# Substitutions in a minibinder against a PPPDE domain

The starting design was a 91-residue minibinder that lay against its target with an acidic N-terminal loop and two helices. The target was a PPPDE domain-containing protein from Herpotrichiellaceae, possibly just one domain of it.

Target sequence: MAMMTVYEVQYTRLPAFHAAIYIQRDEAGGLLYHAVGSGVAGFQYEACATKRPQKTRSFYRMWPKGRVAVQDLPRVDLICQEVPVPRVQMVSGVHIQRDCRHWVYEALKDLRAAGVLQEISQKQ

Starting binder: DDDDDDEEVDYTDEEVQNPEIMYNLLFRGRRRMNRARRRRLRKARRAGGGSAAGRATIAIINLYHRQFNRMFRANMAEVKQKMAERRAAQQ

A model of the two together, with the target as the first chain:
């Protein structure tokens, strides 16, 4: 049974930080799923190939969030496509705009609910 | 300009799960964001920080910095928890 580890990854990316879902495929890297852009310019969903995040200059941190079976990999992109990207909303200095981290939280939640993202085995 | 080469990192998958390395990565990220914030504030002030547009730009920079600091504190709390768990496991 071939399983891939799913991570949340954060990068230091101006003007703030950036968060994404990363799935490790091989030694060279894997796939990144994220809402790209900013609260000012707006966000768009993107899925792309990437090298291992810890080898990038802007790398900040990564966490394992679960595992996904190889046969379920196409469903990750399909489910992530349906997660609404954050909308631009400016509240006179009092509120935080929703951003790519909120998108990651909702995407992981939907992936778990669909049975695509499975808990890390050490919890069993 | 860009953050193209502020010391390339090259950690293994195991190292990035080590709480002590995570601790250092969080502070590295904070130093990087603090430097970037200072540069952006200087640029905004030189471009007319007393104007309405300049004040709005400064407010946005500070808003994003507050957002980053909340994230930093949450991440640090998690790392400290993992350090405590590791110490308990060694007893």

The binder's loop ran past target Gln54, Lys55 and Met62. Helix 1 covered target Phe59, Tyr60 and the stretch from Thr12 to Ala16, while helix 2 reached target Pro15, Phe17 and Arg61. All structures and effects described here came from computation, not from experiment.

## 1. D10W/Q67W

Predicted affinity fell sharply with D10W/Q67W. Binder Asp10 had formed a salt bridge with target Lys55, which tryptophan cannot replace, while binder Gln67 had only grazed the target. The variant could not be placed reliably, so its contacts remained unknown.

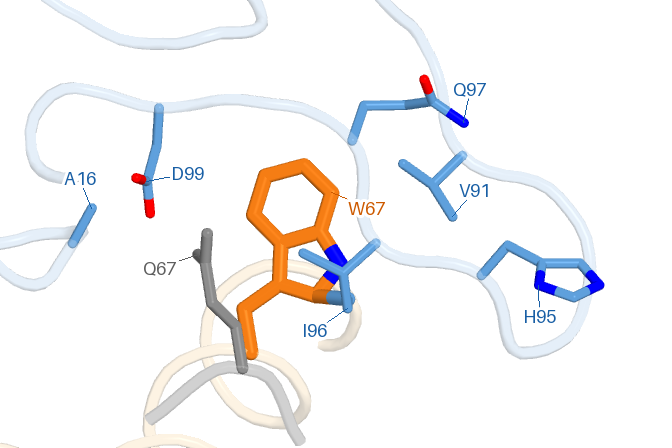
Q67W near target Ile96, Gln97 and Asp99, with the old side chain gray, the new one orange and target residues blue. Dashes in these pictures mark polar contacts in a single prediction; the text follows the consensus of the predictions, so the two can differ.

## 2. D5A/Y11P

D5A/Y11P was predicted to bind worse, and its pose was uncertain. Binder Asp5 had made no lasting contact, but binder Tyr11 had rested on target Gln54. Proline restricts the backbone and lacks an amide hydrogen, which may have disturbed the loop.

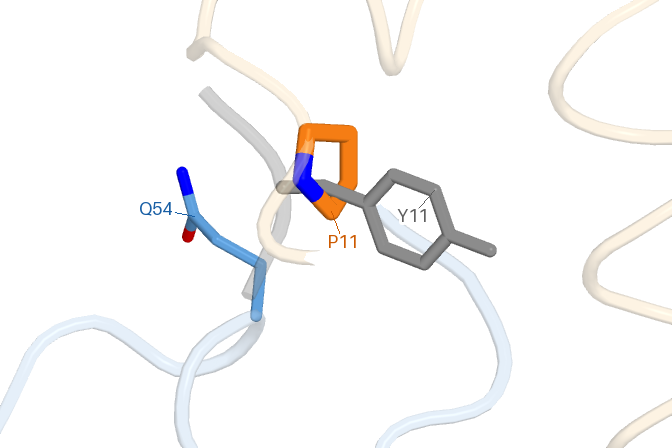
Y11P beside target Gln54.

## 3. D3Y/R37Y

With D3Y/R37Y, predicted affinity increased. Binder Asp3 had brushed target Arg57, but neither Arg37 nor the new tyrosines held a steady contact. Binder Phe68 shifted from target Phe17 to Ala16. The contacts did not explain the gain, but both substitutions were carried forward in the running best.

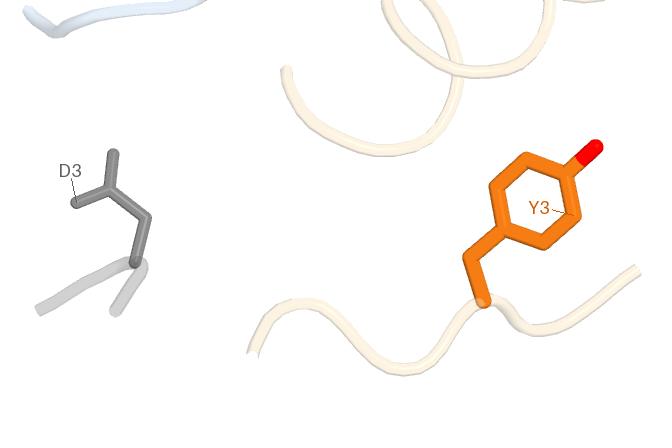
D3Y, with the old binder laid onto the new pose and no target residue close enough to draw.

## 4. R32L/Q67D

R32L/Q67D was expected to hurt binding. Leucine gave up the hydrogen bond from binder Arg32 to target Thr12. Binder Asp67 gained a salt bridge with target Arg101, but traded glutamine's hydrogen bond to target Asp99 for a close approach of like charges. Either loss could have outweighed the new bridge.

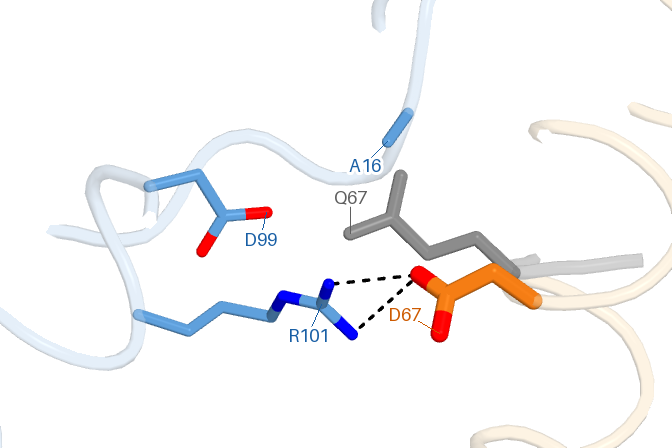
Q67D with target Asp99 and Arg101.

## 5. D6E/N75G

Predicted affinity decreased for D6E/N75G. Binder Asp6 had paired with target Arg57, which the longer glutamate scarcely reached, despite its identical charge. Glycine removed binder Asn75's hydrogen bond to target Gln10 and its packing on target Trp63, and may also have loosened helix 2.

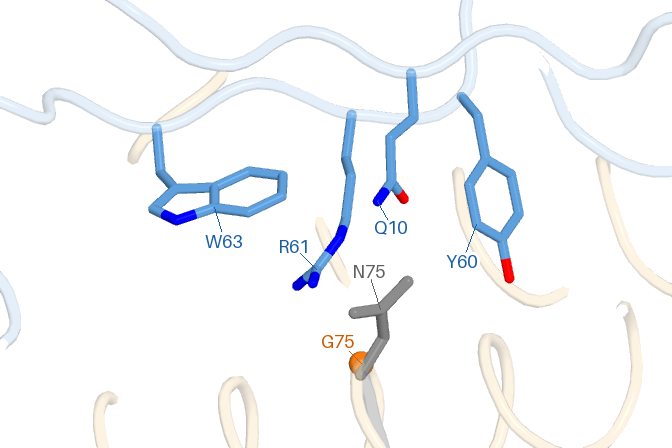
N75G with target Gln10, Arg61 and Trp63.

## 6. R28W/R32W

R28W/R32W was predicted to bind far worse, with no dependable pose. Binder Arg28 had hydrogen-bonded to the backbone of target Arg57 and Phe59, and binder Arg32 to target Thr12. Rigid indole rings probably could not match the reach and multiple donors of arginine.

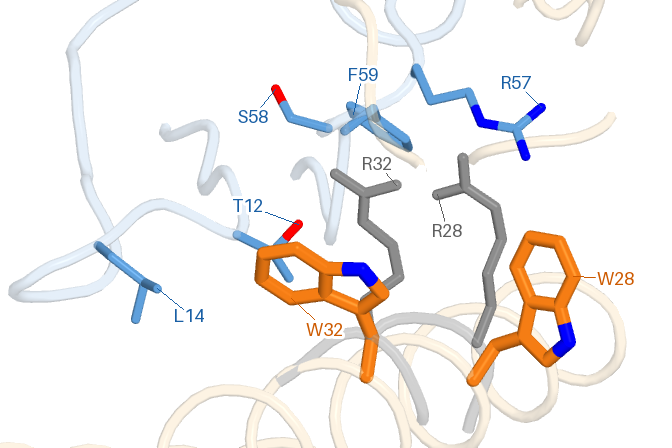
R28W and R32W near target Thr12, Arg57 and Phe59.

## 7. L25F/L26W

A large drop in predicted affinity followed L25F/L26W. Binder Leu25 had packed against target Phe59, and binder Leu26 against target Tyr60 and Arg61. One or both rings may have been too bulky, although the pose was too uncertain to tell.

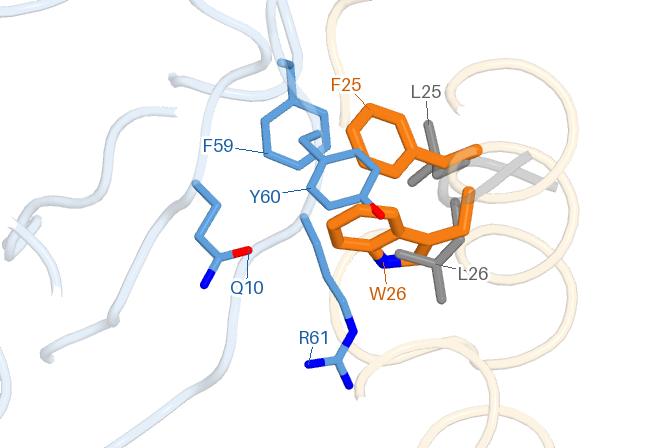
L25F/L26W near target Phe59, Tyr60 and Arg61, with the variant laid onto the earlier design's pose.

## 8. G29E/L63H

G29E/L63H was expected to hurt badly, and no convincing complex emerged. Binder Gly29 had lain near target Thr12 and Tyr60, perhaps leaving little room for a charged side chain. Histidine also made position 63 more polar, where leucine had leaned on target Ile96.

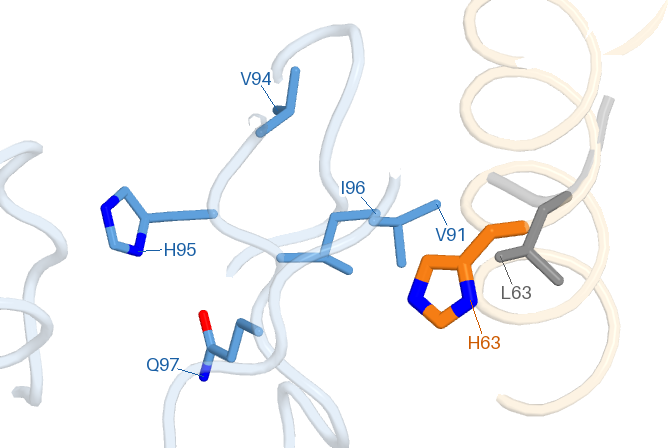
L63H near target Val94, His95 and Ile96.

## 9. Y11K/M71Y

Y11K/M71Y left predicted affinity essentially unchanged. Binder Lys11 lost tyrosine's packing on target Gln54 but kept the backbone hydrogen bond, suggesting that the main chain mattered more here. Binder Tyr71 still touched target Phe17, and exchanged methionine's contacts with target Gln10 and Tyr60 for Arg101. Neither substitution was kept.

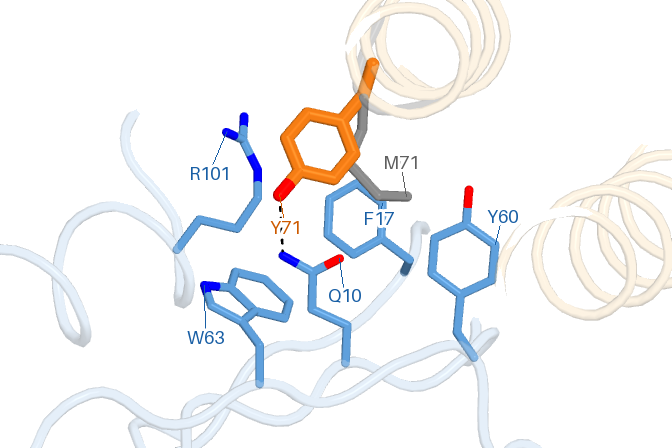
M71Y with target Phe17, Tyr60 and Arg101.

## 10. Q17W/M22Y

Predicted affinity fell steeply with Q17W/M22Y. Binder Gln17 had packed on target Pro64, while binder Met22 had just skimmed target Arg61. Two large rings may have crowded this strand of the target, but without a trustworthy pose the cause stayed open.

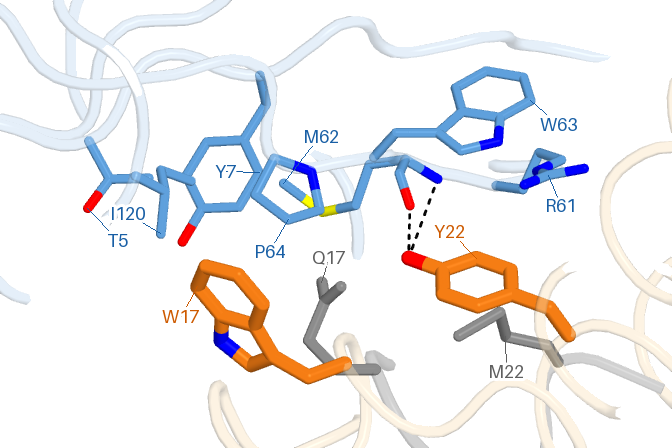
Q17W/M22Y near target Arg61, Met62 and Pro64.

## 11. E7G/L26G

E7G/L26G was predicted to bind worse. Binder Glu7 had only a marginal contact with target Arg57 to lose. Binder Leu26, however, had covered target Tyr60 and Arg61, and glycine kept just a faint touch on Tyr60. That lost packing was the likelier cause.

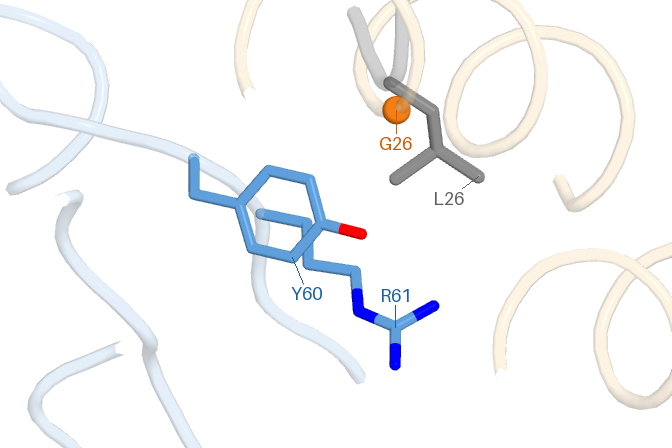
L26G beside target Tyr60 and Arg61.

## 12. L26F/A77R

Predicted affinity rose substantially with L26F/A77R. Binder Phe26 packed on target Tyr60 and Arg61 as leucine had, and binder Asn75 gained a hydrogen bond to that tyrosine. Neither residue at binder position 77 engaged the target steadily. A flat phenyl ring plausibly suited the aromatic and arginine side chains, although its effect was not isolated. This variant became the running best.

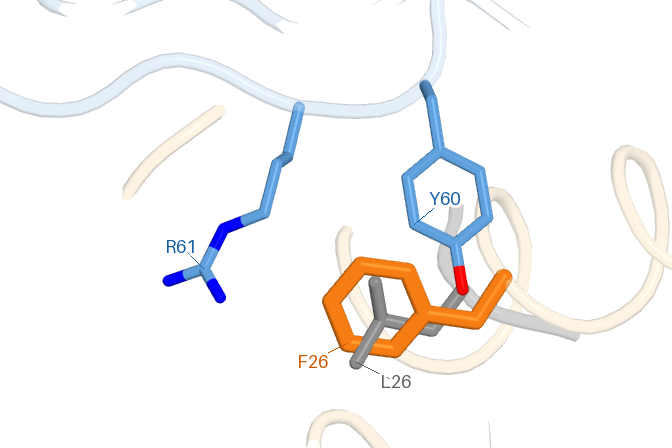
L26F beside target Tyr60 and Arg61.

## 13. R28Y/E78D

R28Y/E78D was expected to hurt binding severely. Binder Asp78 preserved glutamate's salt bridge with target Arg61, but binder Tyr28 lost arginine's hydrogen bonds to the backbone of target Arg57 and Phe59. Together with variant 6, this suggested that aromatic rings were poor replacements for Arg28.

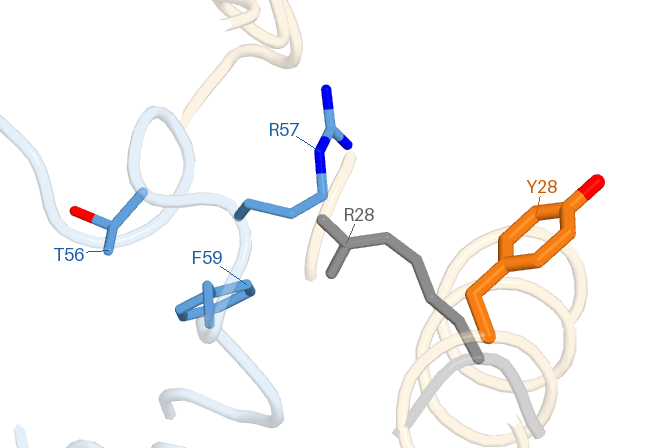
R28Y near target Thr56, Arg57 and Phe59.

## 14. L25F/M33V

For L25F/M33V, predicted affinity decreased greatly and the placement was unreliable. Binder Leu25 had sat on target Phe59, and binder Met33 on target Thr12 and Ala16. Valine is shorter and less suited to a helix than methionine. L25F had also featured in variant 7, making it suspect, though it was never tried alone.

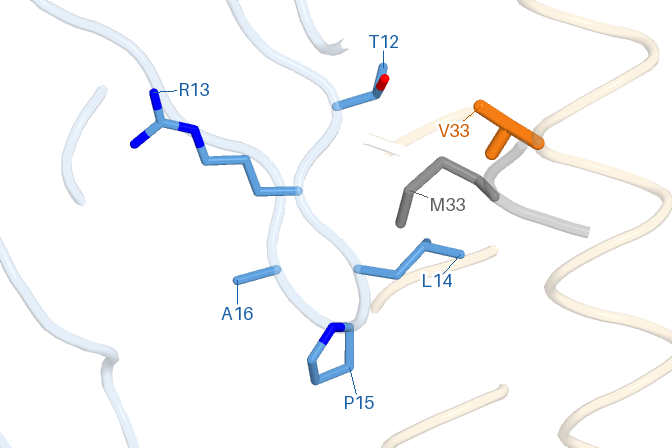
M33V near target Thr12, Leu14 and Ala16.

## 15. Y64E/Q67N

Y64E/Q67N was predicted to bind much worse. Binder Glu64 retained tyrosine's contact with target Pro15 but lost Ala16, and placed a charge against a nonpolar surface. The shorter binder Asn67 gave up glutamine's packing on target Phe17 and its hydrogen bond to target Asp99.

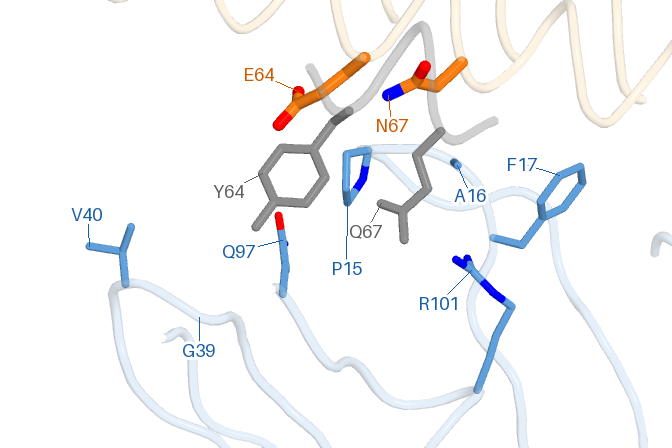
Y64E/Q67N with target Pro15, Ala16 and Phe17.

## 16. Y64Q/N75D

Predicted affinity increased with Y64Q/N75D. Binder Asp75 kept asparagine's hydrogen bond and packing with target Tyr60 and added a salt bridge to target Arg61, a plausible source of the gain. Binder Gln64 touched Pro15 but not Ala16 on the target, just as glutamate had, so losing the ring was unlikely to explain variant 15 by itself. Both substitutions entered the running best.

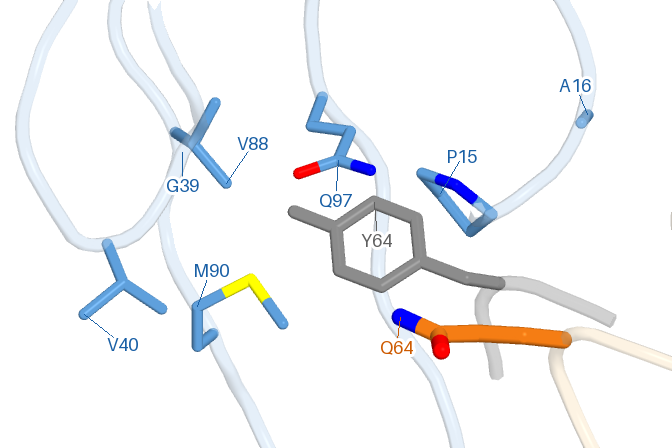
Y64Q near target Pro15 and Ala16.

## 17. Q17A/M71F

Q17A/M71F brought a large fall in predicted affinity and an uncertain pose. Alanine could not supply binder Gln17's hydrogen bond to the backbone of target Met62. Binder Met71 had packed on target Ala16 and Phe17. Since tyrosine had been tolerated there in an earlier design, the glutamine's loss seemed the likelier cause.

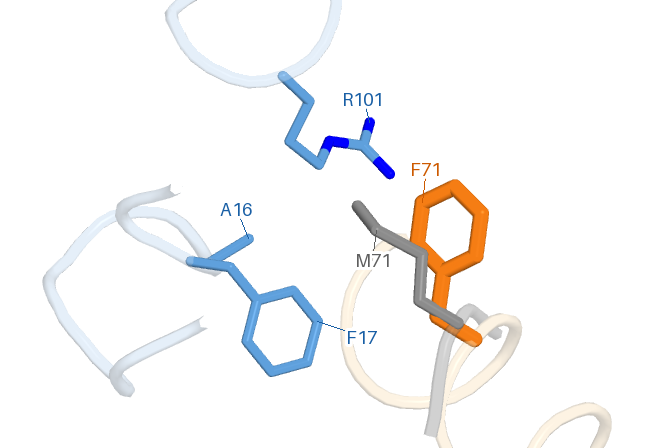
M71F near target Ala16, Phe17 and Arg101, with the variant laid onto the earlier design's pose.

## 18. Y3R/Q67W

Predicted affinity held about level with Y3R/Q67W, and the running best stood. Binder Tyr3 had by now settled against target Tyr11, Arg13 and Thr56, contacts that arginine lost. Binder Trp67 packed on target Ala16, whereas glutamine had only brushed target His95. The effects may have cancelled. Tolerance of Q67W here cast suspicion on D10W in variant 1, although the backgrounds differed.

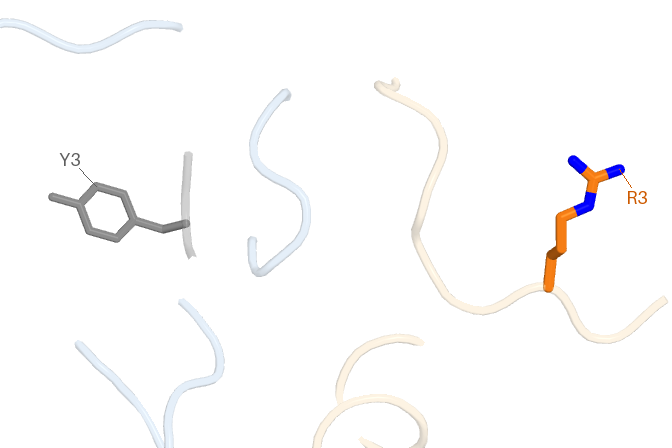
Y3R, with the old binder laid onto the new pose and no target residue close enough to draw.

## What the predictions favored

The best design overall was variant 16, carrying D3Y/L26F/R37Y/Y64Q/N75D/A77R. It had a confidently modelled interface and was predicted to bind far better than the start.

Final binder: DDYDDDEEVDYTDEEVQNPEIMYNLFFRGRRRMNRAYRRRLRKARRAGGGSAAGRATIAIINLQHRQFNRMFRADMREVKQKMAERRAAQQ

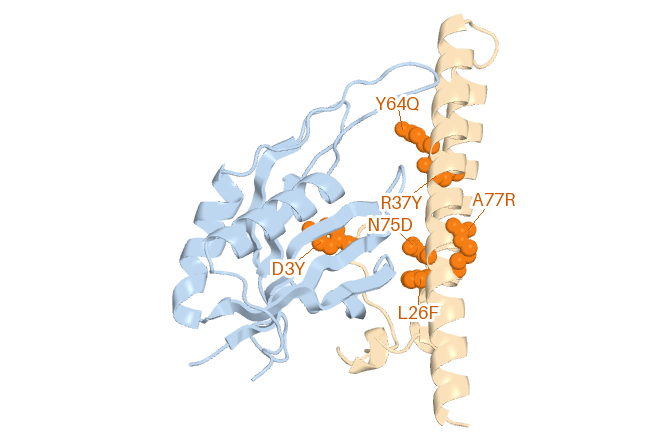
The whole final complex, with the target pale blue, the binder pale orange and side chains that differ from the start as orange spheres.

Because substitutions came in pairs, the preferences at single positions remained inferences. The predictions favored nonpolar packing at the center: binder Leu25 on target Phe59, binder Phe26 on target Tyr60 and Arg61, and binder Met33, Tyr37, Phe68 and Met71 along the target stretch from Thr12 to Phe17.

Around this core, they favored acids facing the target's basic residues, with binder Asp75 and Glu78 at Arg61, binder Asp6 at Lys51 and binder Asp10 at Arg52. Binder Arg28 and Gln17 supplied long polar side chains that hydrogen-bonded to the target's backbone.

The changes to avoid, by these predictions, were rings at binder positions 17, 25 and 28, shortening at 17 or 33, glycine at 26 or 75, proline at 11, and acids at 29 or 64 or beside target Asp99.